The target is a gamma-glutamylcyclotransferase AIG2-like domain-containing protein from Bacillaceae, and the chain modelled here may be only one domain of it. The binder is a nanobody, a single antibody domain that reaches its target mostly through three loops, CDR1 to CDR3. Both chains are numbered sequentially from the first residue shown.

Target sequence: MKFKSKKCYLVYGIAANHLNAKEANYALNSWIKNQRLGKIIYHEHFASKPLGGIAIFEVTSQQQLDELITEPNKEDSFLYGWDLNYHPLIHSTNTERFIYQVQYTLSSYRGLKMEYVLED

Starting nanobody, the first parent sequence: QVQLVESGGGLAKPGGSLRLSCVATGTTLKINIMGWYRQAPGKDRELVAEIYRGGRAYYADSVKGRFTISRDDAKNAVYLQMSDLKSEDTAVYYCNIGILRPTPYSRRFEYYWGQGTRVTVSS

Folding the sequences together gives this model.
Amino acid sequence: MKFKSKKCYLVYGIAANHLNAKEANYALNSWIKNQRLGKIIYHEHFASKPLGGIAIFEVTSQQQLDELITEPNKEDSFLYGWDLNYHPLIHSTNTERFIYQVQYTLSSYRGLKMEYVLED
Amino acid sequence: QVQLVESGGGLAKPGGSLRLSCVATGTTLKINIMGWYRQAPGKDRELVAEIYRGGRAYYADSVKGRFTISRDDAKNAVYLQMSDLKSEDTAVYYCNIGILRPTPYSRRFEYYWGQGTRVTVSS
Repeated sequence: MKFKSKKCYLVYGIAANHLNAKEANYALNSWIKNQRLGKIIYHEHFASKPLGGIAIFEVTSQQQLDELITEPNKEDSFLYGWDLNYHPLIHSTNTERFIYQVQYTLSSYRGLKMEYVLED
Repeated sequence: QVQLVESGGGLAKPGGSLRLSCVATGTTLKINIMGWYRQAPGKDRELVAEIYRGGRAYYADSVKGRFTISRDDAKNAVYLQMSDLKSEDTAVYYCNIGILRPTPYSRRFEYYWGQGTRVTVSS
């Protein structure tokens, strides 16, 4: 089913235990190139442990969303063995508002209070 | 509740061999990830080897070519064959398993740890 409007999902990932920093970064960089997951909008690697990163996908159909959620369960996935969380985001053309959503979502994982870094 | 029982540790001479075993009990769920970590005095715990249910294995650089990990899913067991042992391999070795606990918007492994078995390599 195609969606009436584009949807955005943030994927928060903690790398599989056997990976070092270069291997974790390579795995995420390779995974996000899979166009069946949707259009990659943004990704970033964590600068400190735990190793991992985030990816933000724009998805236009239920098929893309289903693949985004299920593909890492395949034993040949670049993200097999990763811990993953998926967060819907409100798609916005206002860059500052979109960045605020991302920062707010990420702060919940680090136990940090959000600082006002956006004008809204 | 999940319990892990390690065995096979002990004293070895340099160049010697030991075989570690670990059996998981208290679960009927399939075990996706099995492995071994070690911790030497004054150091952080480090991954030694792990093996996924499909048989794919990964090794720390320091043990590649000397250690072999294997698993027996019928017994819920994981093994570490250690060969060409060195003094640097002296540590407490911990068995570790990961069981996948997915939810609609989460994919998370729950990890369980053994109590550890001591390996000492000395001349």

The site on the target is a patchwork. Loop residues A16, N17 and H18 lie on one side, and E75 and the run L79 to W82 supply more loop surface. The strand D83 to Y86 offers its backbone, and the helical residues I69, P72 and N73 complete the patch. It mixes aromatic rings, polar groups and two acidic side chains, E75 and D83.

In the starting model, the binder's CDR2 covers the target's H18 and reaches E75, while its CDR3 runs along D83 to Y86. Binder framework residues Y37 and L47 also meet the N17/H18 loop. Every structure and every change in binding below is computed by a model; none of it has been measured.

Step 1 is S106P, in the binder's CDR3. I'd call S106P a clear loser for binding the target, as far as the prediction goes: the modelled drop is large. In the parent sequence, S106 only grazes the target's L84, N85 and Y86. The model can't place the proline variant reliably, so its contacts can't be read. Proline is rigid and lacks a backbone NH, which may disturb a loop that pairs with the target's strand through its backbone. The parent sequence stays as it is.

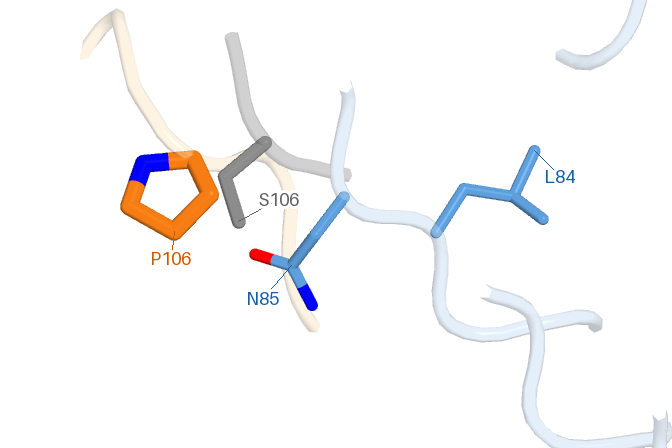
Close-up of S106P, laid onto the earlier design's pose, with the old side chain gray, the new one orange and target residues L84 and N85 blue. Dashes in these pictures mark polar contacts in a single prediction; a bond that most other predictions lack is treated as absent in the text.

Step 2 is Y58S, in CDR2. The Y58S variant's predicted affinity for the target decreased, and by a large margin. Y58 lays its aromatic ring against the target's H18 in the parent sequence. With serine there, the model finds no binding arrangement it trusts, so there are no new contacts to compare. A likely reason is size: serine is small and has no ring to cover the histidine. The mutation is dropped.

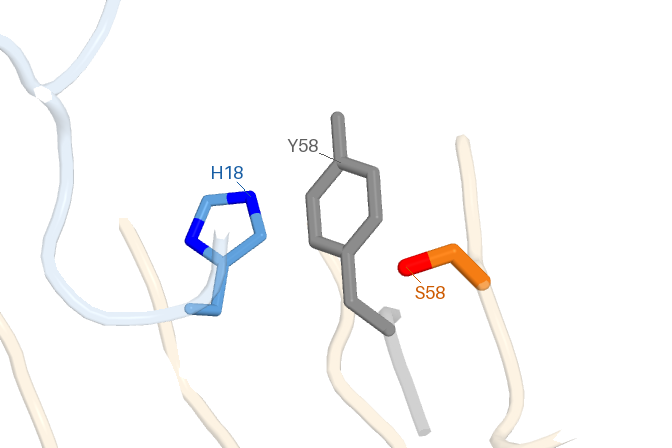
Close-up of Y58S in CDR2, with target residue H18.

Step 3 is Y58F, at the same CDR2 position. Checked Y58F in silico; it looks like a plain binder upgrade, by prediction. F58 keeps the ring against the target's H18 and gives up only the tyrosine's hydroxyl. Nearby, the backbone of G54 gains an H-bond to the target's E75, while E50 loses its H-bond to H18 and Y52 loses its packing there. With contacts both won and lost, the tally doesn't settle why the model prefers it; a less polar ring may simply suit this spot. Y58F joins the parent sequence.

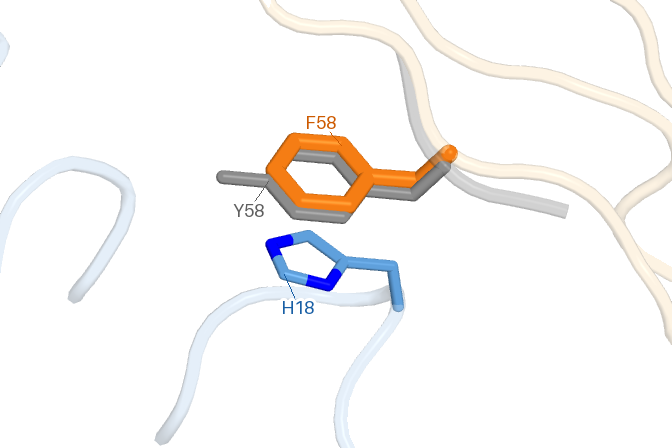
Close-up of Y58F in CDR2, with target residue H18.

Step 4 is R53V, also in CDR2. I'd call R53V a loser for binding the target, with a large predicted loss. R53 makes only slight contact with the target's E75 in the parent sequence, so little seems to be at stake. The valine variant nevertheless has no trustworthy modelled pose. Valine removes a positive charge beside an acidic residue, which may contribute, but so light a contact doesn't explain so big a drop. R53 stays.

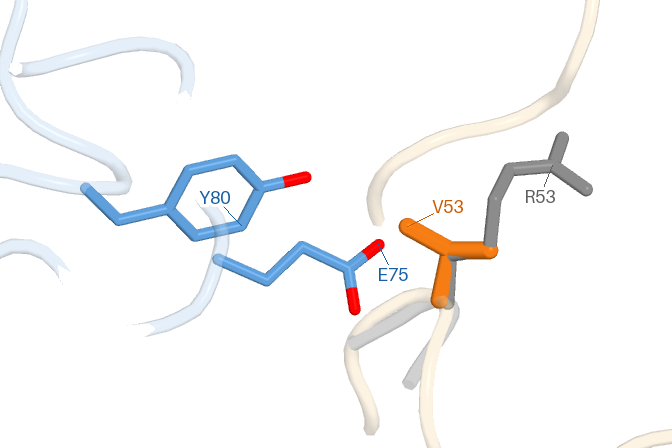
Close-up of R53V, laid onto the earlier design's pose, with target residues E75 and Y80.

Step 5 is Y52F, in the middle of CDR2. The Y52F variant's predicted affinity for the target decreased, a plain loss rather than a collapse. In the parent sequence, Y52 H-bonds to the target's H18 and to the backbone of Y80, and it packs on Y80 as well. F52 packs on both H18 and Y80 but makes neither H-bond. The binder's E50 picks up an H-bond to H18, which evidently doesn't make up the difference in the model. The missing hydroxyl is the probable cause. Y52 stays.

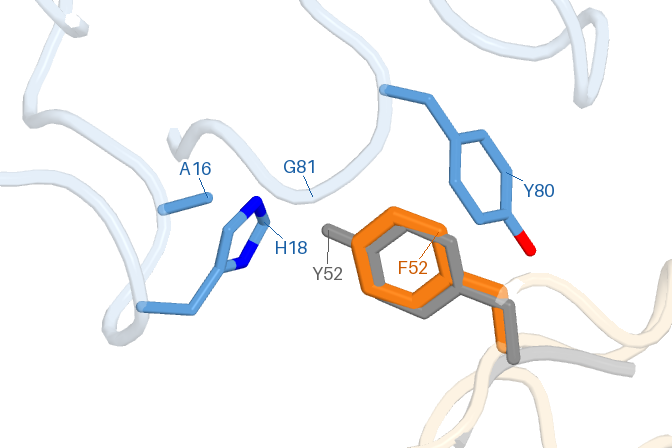
Close-up of Y52F in CDR2, with target residues A16, H18, Y80 and G81.

Step 6 is G54K, at the CDR2 position whose backbone already H-bonds to the target's E75. Checked G54K in silico; it looks like a binder upgrade, a plain one by prediction. K54 keeps that backbone H-bond and adds a side chain that packs on E75. The neighbouring R53 also gains a backbone H-bond to E75, and F109 in CDR3 now packs on the target's Y80. A positively charged side chain beside an acidic one is a sensible match, and probably part of the gain. G54K joins Y58F in the parent sequence.

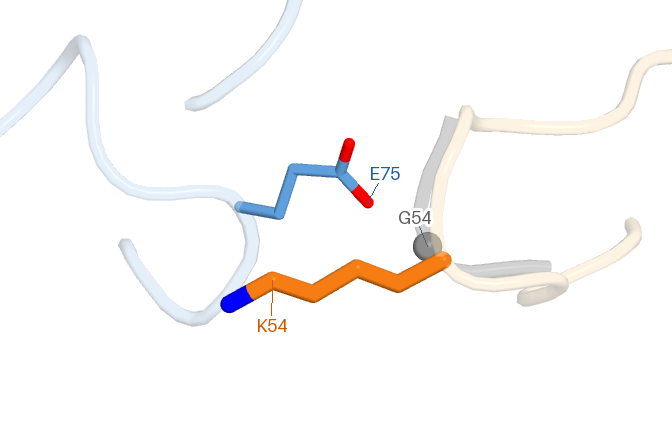
Close-up of G54K in CDR2, with target residue E75.

Step 7 is G98R, near the start of CDR3. I'd call G98R neutral for binding the target, on the model's estimate. G98 has no lasting contact with the target. R98 does: its side chain H-bonds to the backbone of G81. Elsewhere in the binder, I33 packs on Y80, L47 packs on N17, and R107 H-bonds to the backbone of Y80. All of that looks favourable, yet the prediction hardly moves, and the contacts don't say why. One possibility is that holding a long, flexible arginine still costs about what it earns. The parent sequence keeps G98.

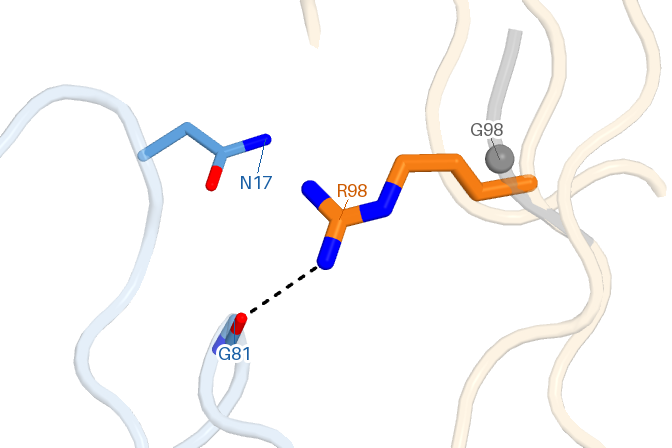
Close-up of G98R in CDR3, with target residues N17 and G81.

Step 8 is Y111S, toward the end of CDR3. The Y111S variant's predicted affinity for the target decreased, and the loss is large. Y111 H-bonds to the target's N17 in the parent sequence. The serine version has no pose the model can vouch for, so the fate of that bond can't be read directly. Serine still carries a hydroxyl, but on a much shorter side chain with no ring, so it probably can't stand in for tyrosine. Y111 stays.

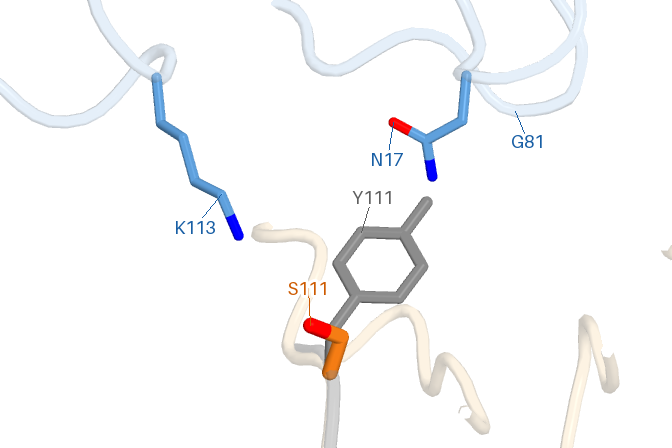
Close-up of Y111S, laid onto the earlier design's pose, with target residues N17, G81 and K113.

Step 9 is P102K, in the first half of CDR3. Checked P102K in silico; it looks like a binder upgrade, again a plain one by prediction. P102 has no lasting contact with the target, and K102 manages only a glancing one with N73. The other change is in the binder's R107, whose side chain now H-bonds to the backbone of the target's Y80. These are modest differences, and they don't fully account for the improvement. P102K is carried forward, so the parent sequence now holds Y58F/G54K/P102K.

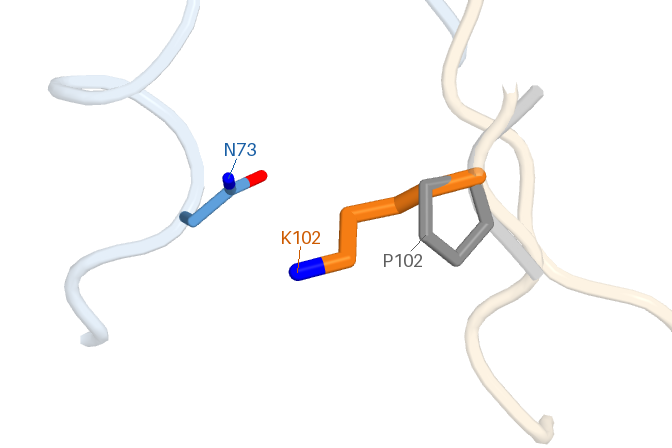
Close-up of P102K in CDR3, with target residue N73.

Step 10 is R108I, in the part of CDR3 that runs beside the target's strand. I'd call R108I neutral for binding the target, going by the prediction. R108 packs on the target's D83, and I108 does the same. E50 gains packing on H18, while R107 loses its H-bond to the backbone of Y80. An arginine facing an aspartate looks like a charge pairing worth keeping, but the model gives up the charge at no clear cost. Bulk against D83 may be enough here. R108 stays in the parent sequence.

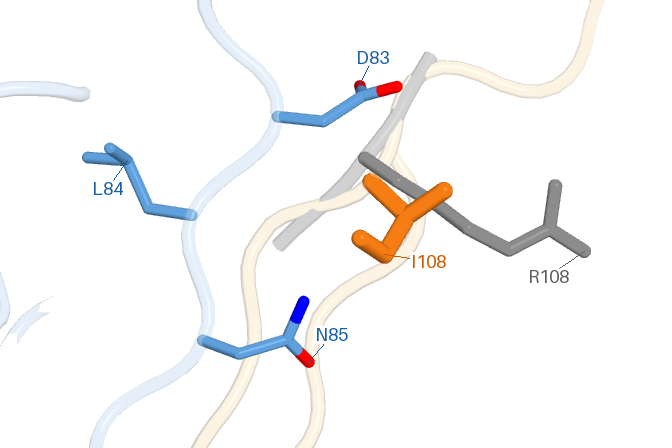
Close-up of R108I in CDR3, with target residues D83, L84 and N85.

Step 11 is R53H, back in CDR2. The R53H variant's predicted affinity for the target was maintained. H53 sits as lightly against the target's E75 as R53 does. Meanwhile the binder's K30, in CDR1, forms a salt bridge with E75, though this brings no visible gain in the prediction. Histidine is polar, as arginine is, and that may be why it is tolerated where valine isn't. The parent sequence keeps R53.

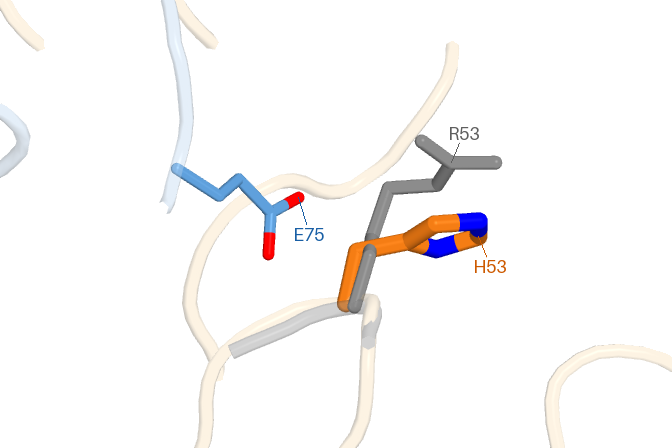
Close-up of R53H in CDR2, with target residue E75.

Step 12 is R107N, at the busiest position in CDR3. Checked R107N in silico; it looks like a wash, which is a surprising prediction. The side chain of R107 H-bonds to N73 and to the backbone of P72, Y80 and W82, and it packs on P72 and L84. N107 keeps the N73 bond, and its backbone still pairs with that of L84. It gains an H-bond to the backbone of I69 but loses the rest, while L100 of the binder now packs on N73. Asparagine is shorter but still polar, so the contacts it retains may be the ones that count. R107 stays.

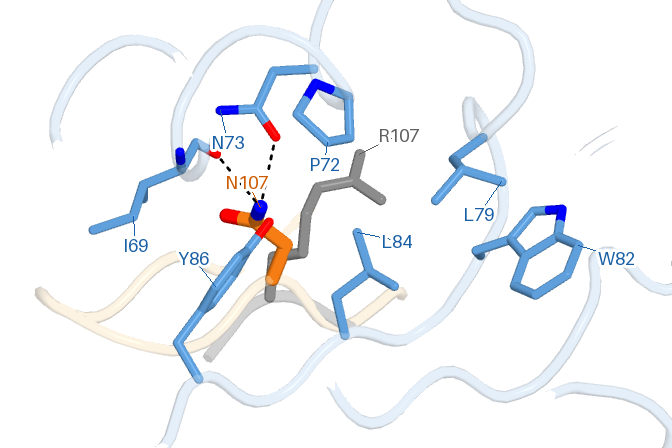
Close-up of R107N in CDR3, with target residues I69, P72, N73, L79, W82, L84 and Y86.

Step 13 is R108P, at a position already seen in CDR3. I'd call R108P a loser for binding the target, with a large predicted drop. P108 just brushes the target's D83, where R108 packs on it. The damage spreads: N32 loses its H-bond to Y80, and R107 loses both its packing on P72 and its H-bond to that residue's backbone. E50 gains packing on H18, but that is little compensation. Since isoleucine is tolerated here, the missing charge is an unlikely culprit; proline's rigidity is a better guess. The parent sequence is unchanged.

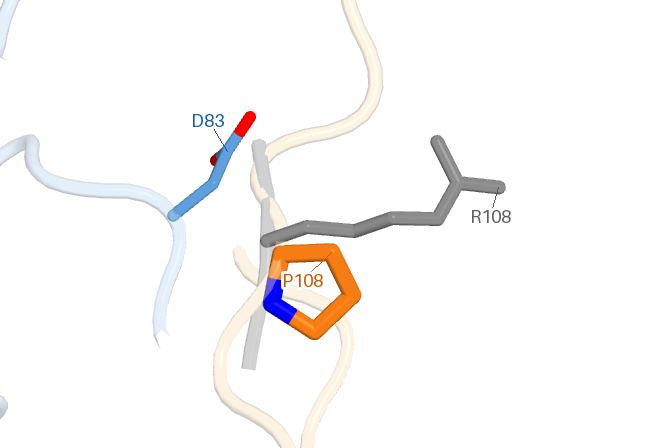
Close-up of R108P in CDR3, with target residue D83.

Step 14 is F58Q, in CDR2. The F58Q variant's predicted affinity for the target decreased by a large margin. F58 packs on the target's H18, whereas Q58 has no lasting contact with the target at all. Y52 also loses its H-bond to H18, N32 its H-bond to Y80, and R107 its H-bond to the backbone of Y80. New packing by I33 on Y80, Y37 on H18 and Y52 on E75 doesn't rescue the prediction. Glutamine is fairly long but has no ring, which suggests that length alone isn't enough. F58 stays.

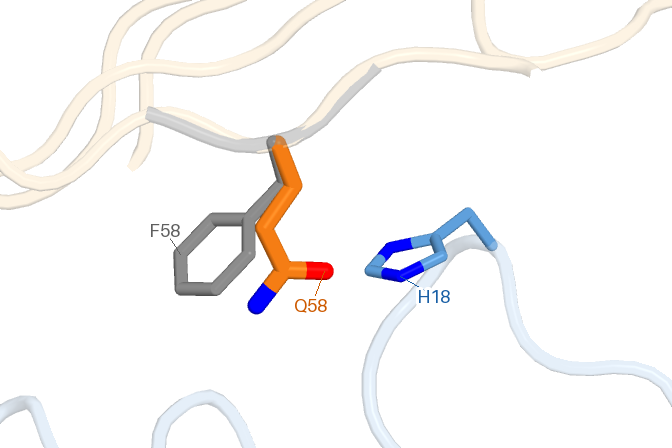
Close-up of F58Q in CDR2, with the old binder laid onto the new pose and target residue H18.

Step 15 is F58Y, which puts the original tyrosine back into the current parent sequence. Checked F58Y in silico; it looks like a wash, by prediction. Y58 packs on the target's H18 just as F58 does, and E50 adds packing on the same histidine. The extra hydroxyl neither helps nor hurts noticeably. Phenylalanine's earlier advantage over tyrosine therefore seems to depend on the surrounding sequence, or to be small. The parent sequence keeps F58.

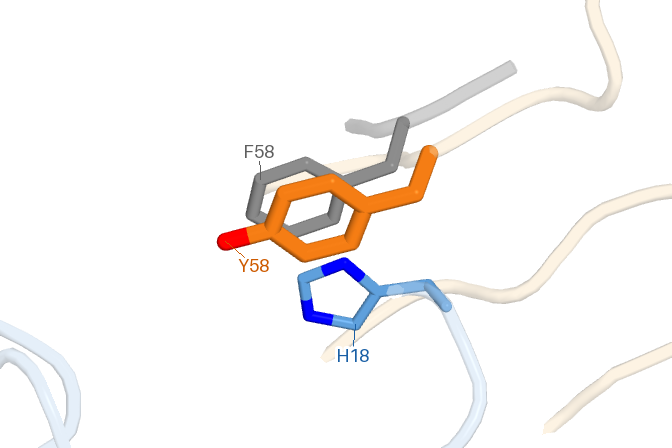
Close-up of F58Y in CDR2, with target residue H18.

Step 16 is F58T, at the same position. I'd call F58T a loser for binding the target, and the predicted loss is large. T58 has no lasting contact with the target, so the cover over H18 is gone. The H-bonds from N32 to Y80, from Y52 to H18 and from R107 to the backbone of Y80 go too. I33 now packs on Y80 and Y52 on E75, without saving the design. Threonine is small and ringless, a poor substitute for an aromatic side chain. F58 stays.

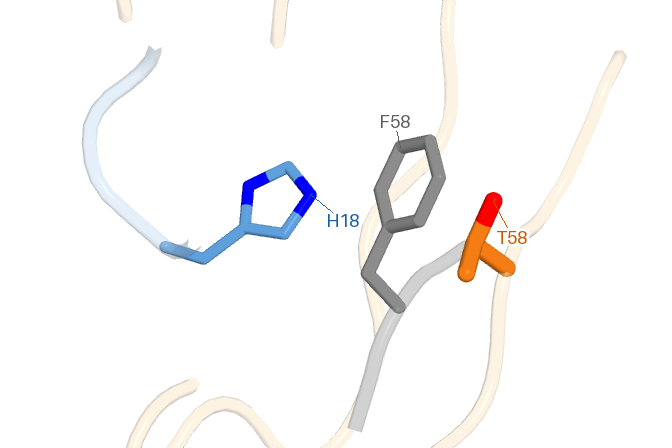
Close-up of F58T in CDR2, with target residue H18.

Step 17 is Y105L, in CDR3. The Y105L variant's predicted affinity for the target was maintained. Y105 meets the target's Y86 through a backbone-to-backbone H-bond, which L105 keeps. The leucine side chain also packs on Y86, but the added contact doesn't shift the prediction. Since the shared bond belongs to the backbone, the side chain probably has some freedom here. Y105 stays in the parent sequence.

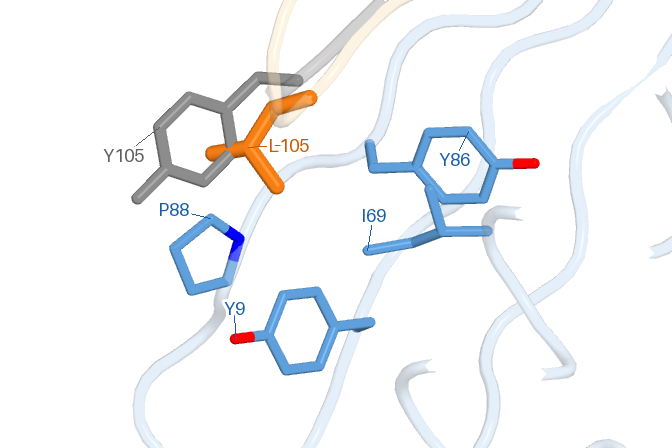
Close-up of Y105L in CDR3, with target residues Y9, I69, Y86 and P88.

Step 18 is F109L, in CDR3. Checked F109L in silico; it looks like a binder downgrade, and the predicted loss is large. F109 packs on the target's Y80 and G81, and its backbone H-bonds to D83. L109 keeps G81 and the backbone bond but loses Y80. In CDR2, the H-bond to H18 passes from Y52 to E50. Leucine is greasy but not aromatic, so the missing ring against Y80 is the likeliest reason. F109 stays.

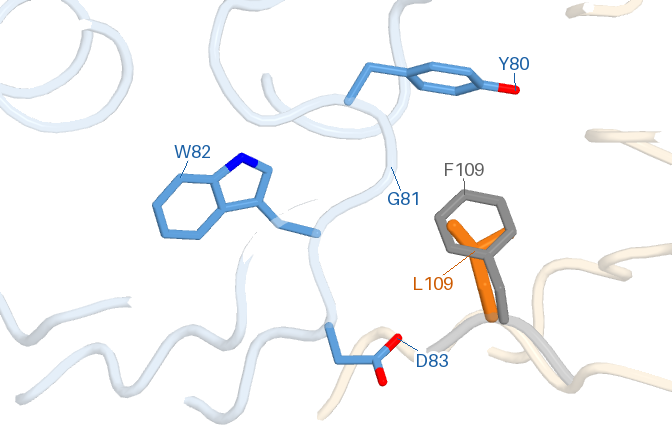
Close-up of F109L in CDR3, with target residues Y80, G81, W82 and D83.

The overall best is therefore the parent sequence carrying Y58F/G54K/P102K, which the model expects to bind far better than the starting nanobody.

Final nanobody: QVQLVESGGGLAKPGGSLRLSCVATGTTLKINIMGWYRQAPGKDRELVAEIYRKGRAFYADSVKGRFTISRDDAKNAVYLQMSDLKSEDTAVYYCNIGILRKTPYSRRFEYYWGQGTRVTVSS

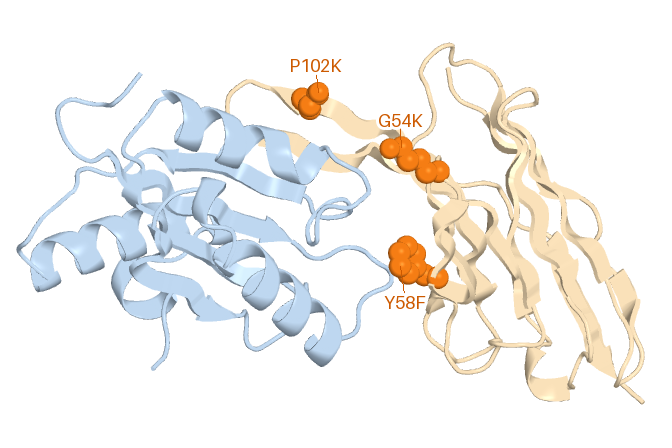
The whole final complex, with the target pale blue, the binder pale orange and the side chains that differ from the start shown as orange spheres.

What does this target want from a binder? The predictions favor an aromatic side chain at binder position 58, lying over the target's H18. Phenylalanine and tyrosine both serve, while serine, threonine and glutamine all fail badly. Position 52 wants tyrosine: phenylalanine keeps the packing but loses the H-bonds to H18 and the Y80 backbone, and is predicted to be worse. Position 109 wants phenylalanine against Y80 and G81, since leucine isn't enough. Position 111 wants tyrosine near N17, though serine is the only alternative tried.

Around the acidic E75, a lysine at 54 is favored. Position 53 accepts arginine or histidine but not valine, for reasons the contacts leave open. Lysine at 102 also helps in the model, with even less explanation.

Along the strand D83 to Y86, much of the grip comes from the binder's backbone, and several side chains look negotiable: leucine at 105, asparagine at 107 and isoleucine at 108 are all predicted to hold level. Proline is the thing to avoid, as it is heavily penalized at both 106 and 108. Extra contacts aren't a goal in themselves either: arginine at 98 adds several and gains nothing in the prediction.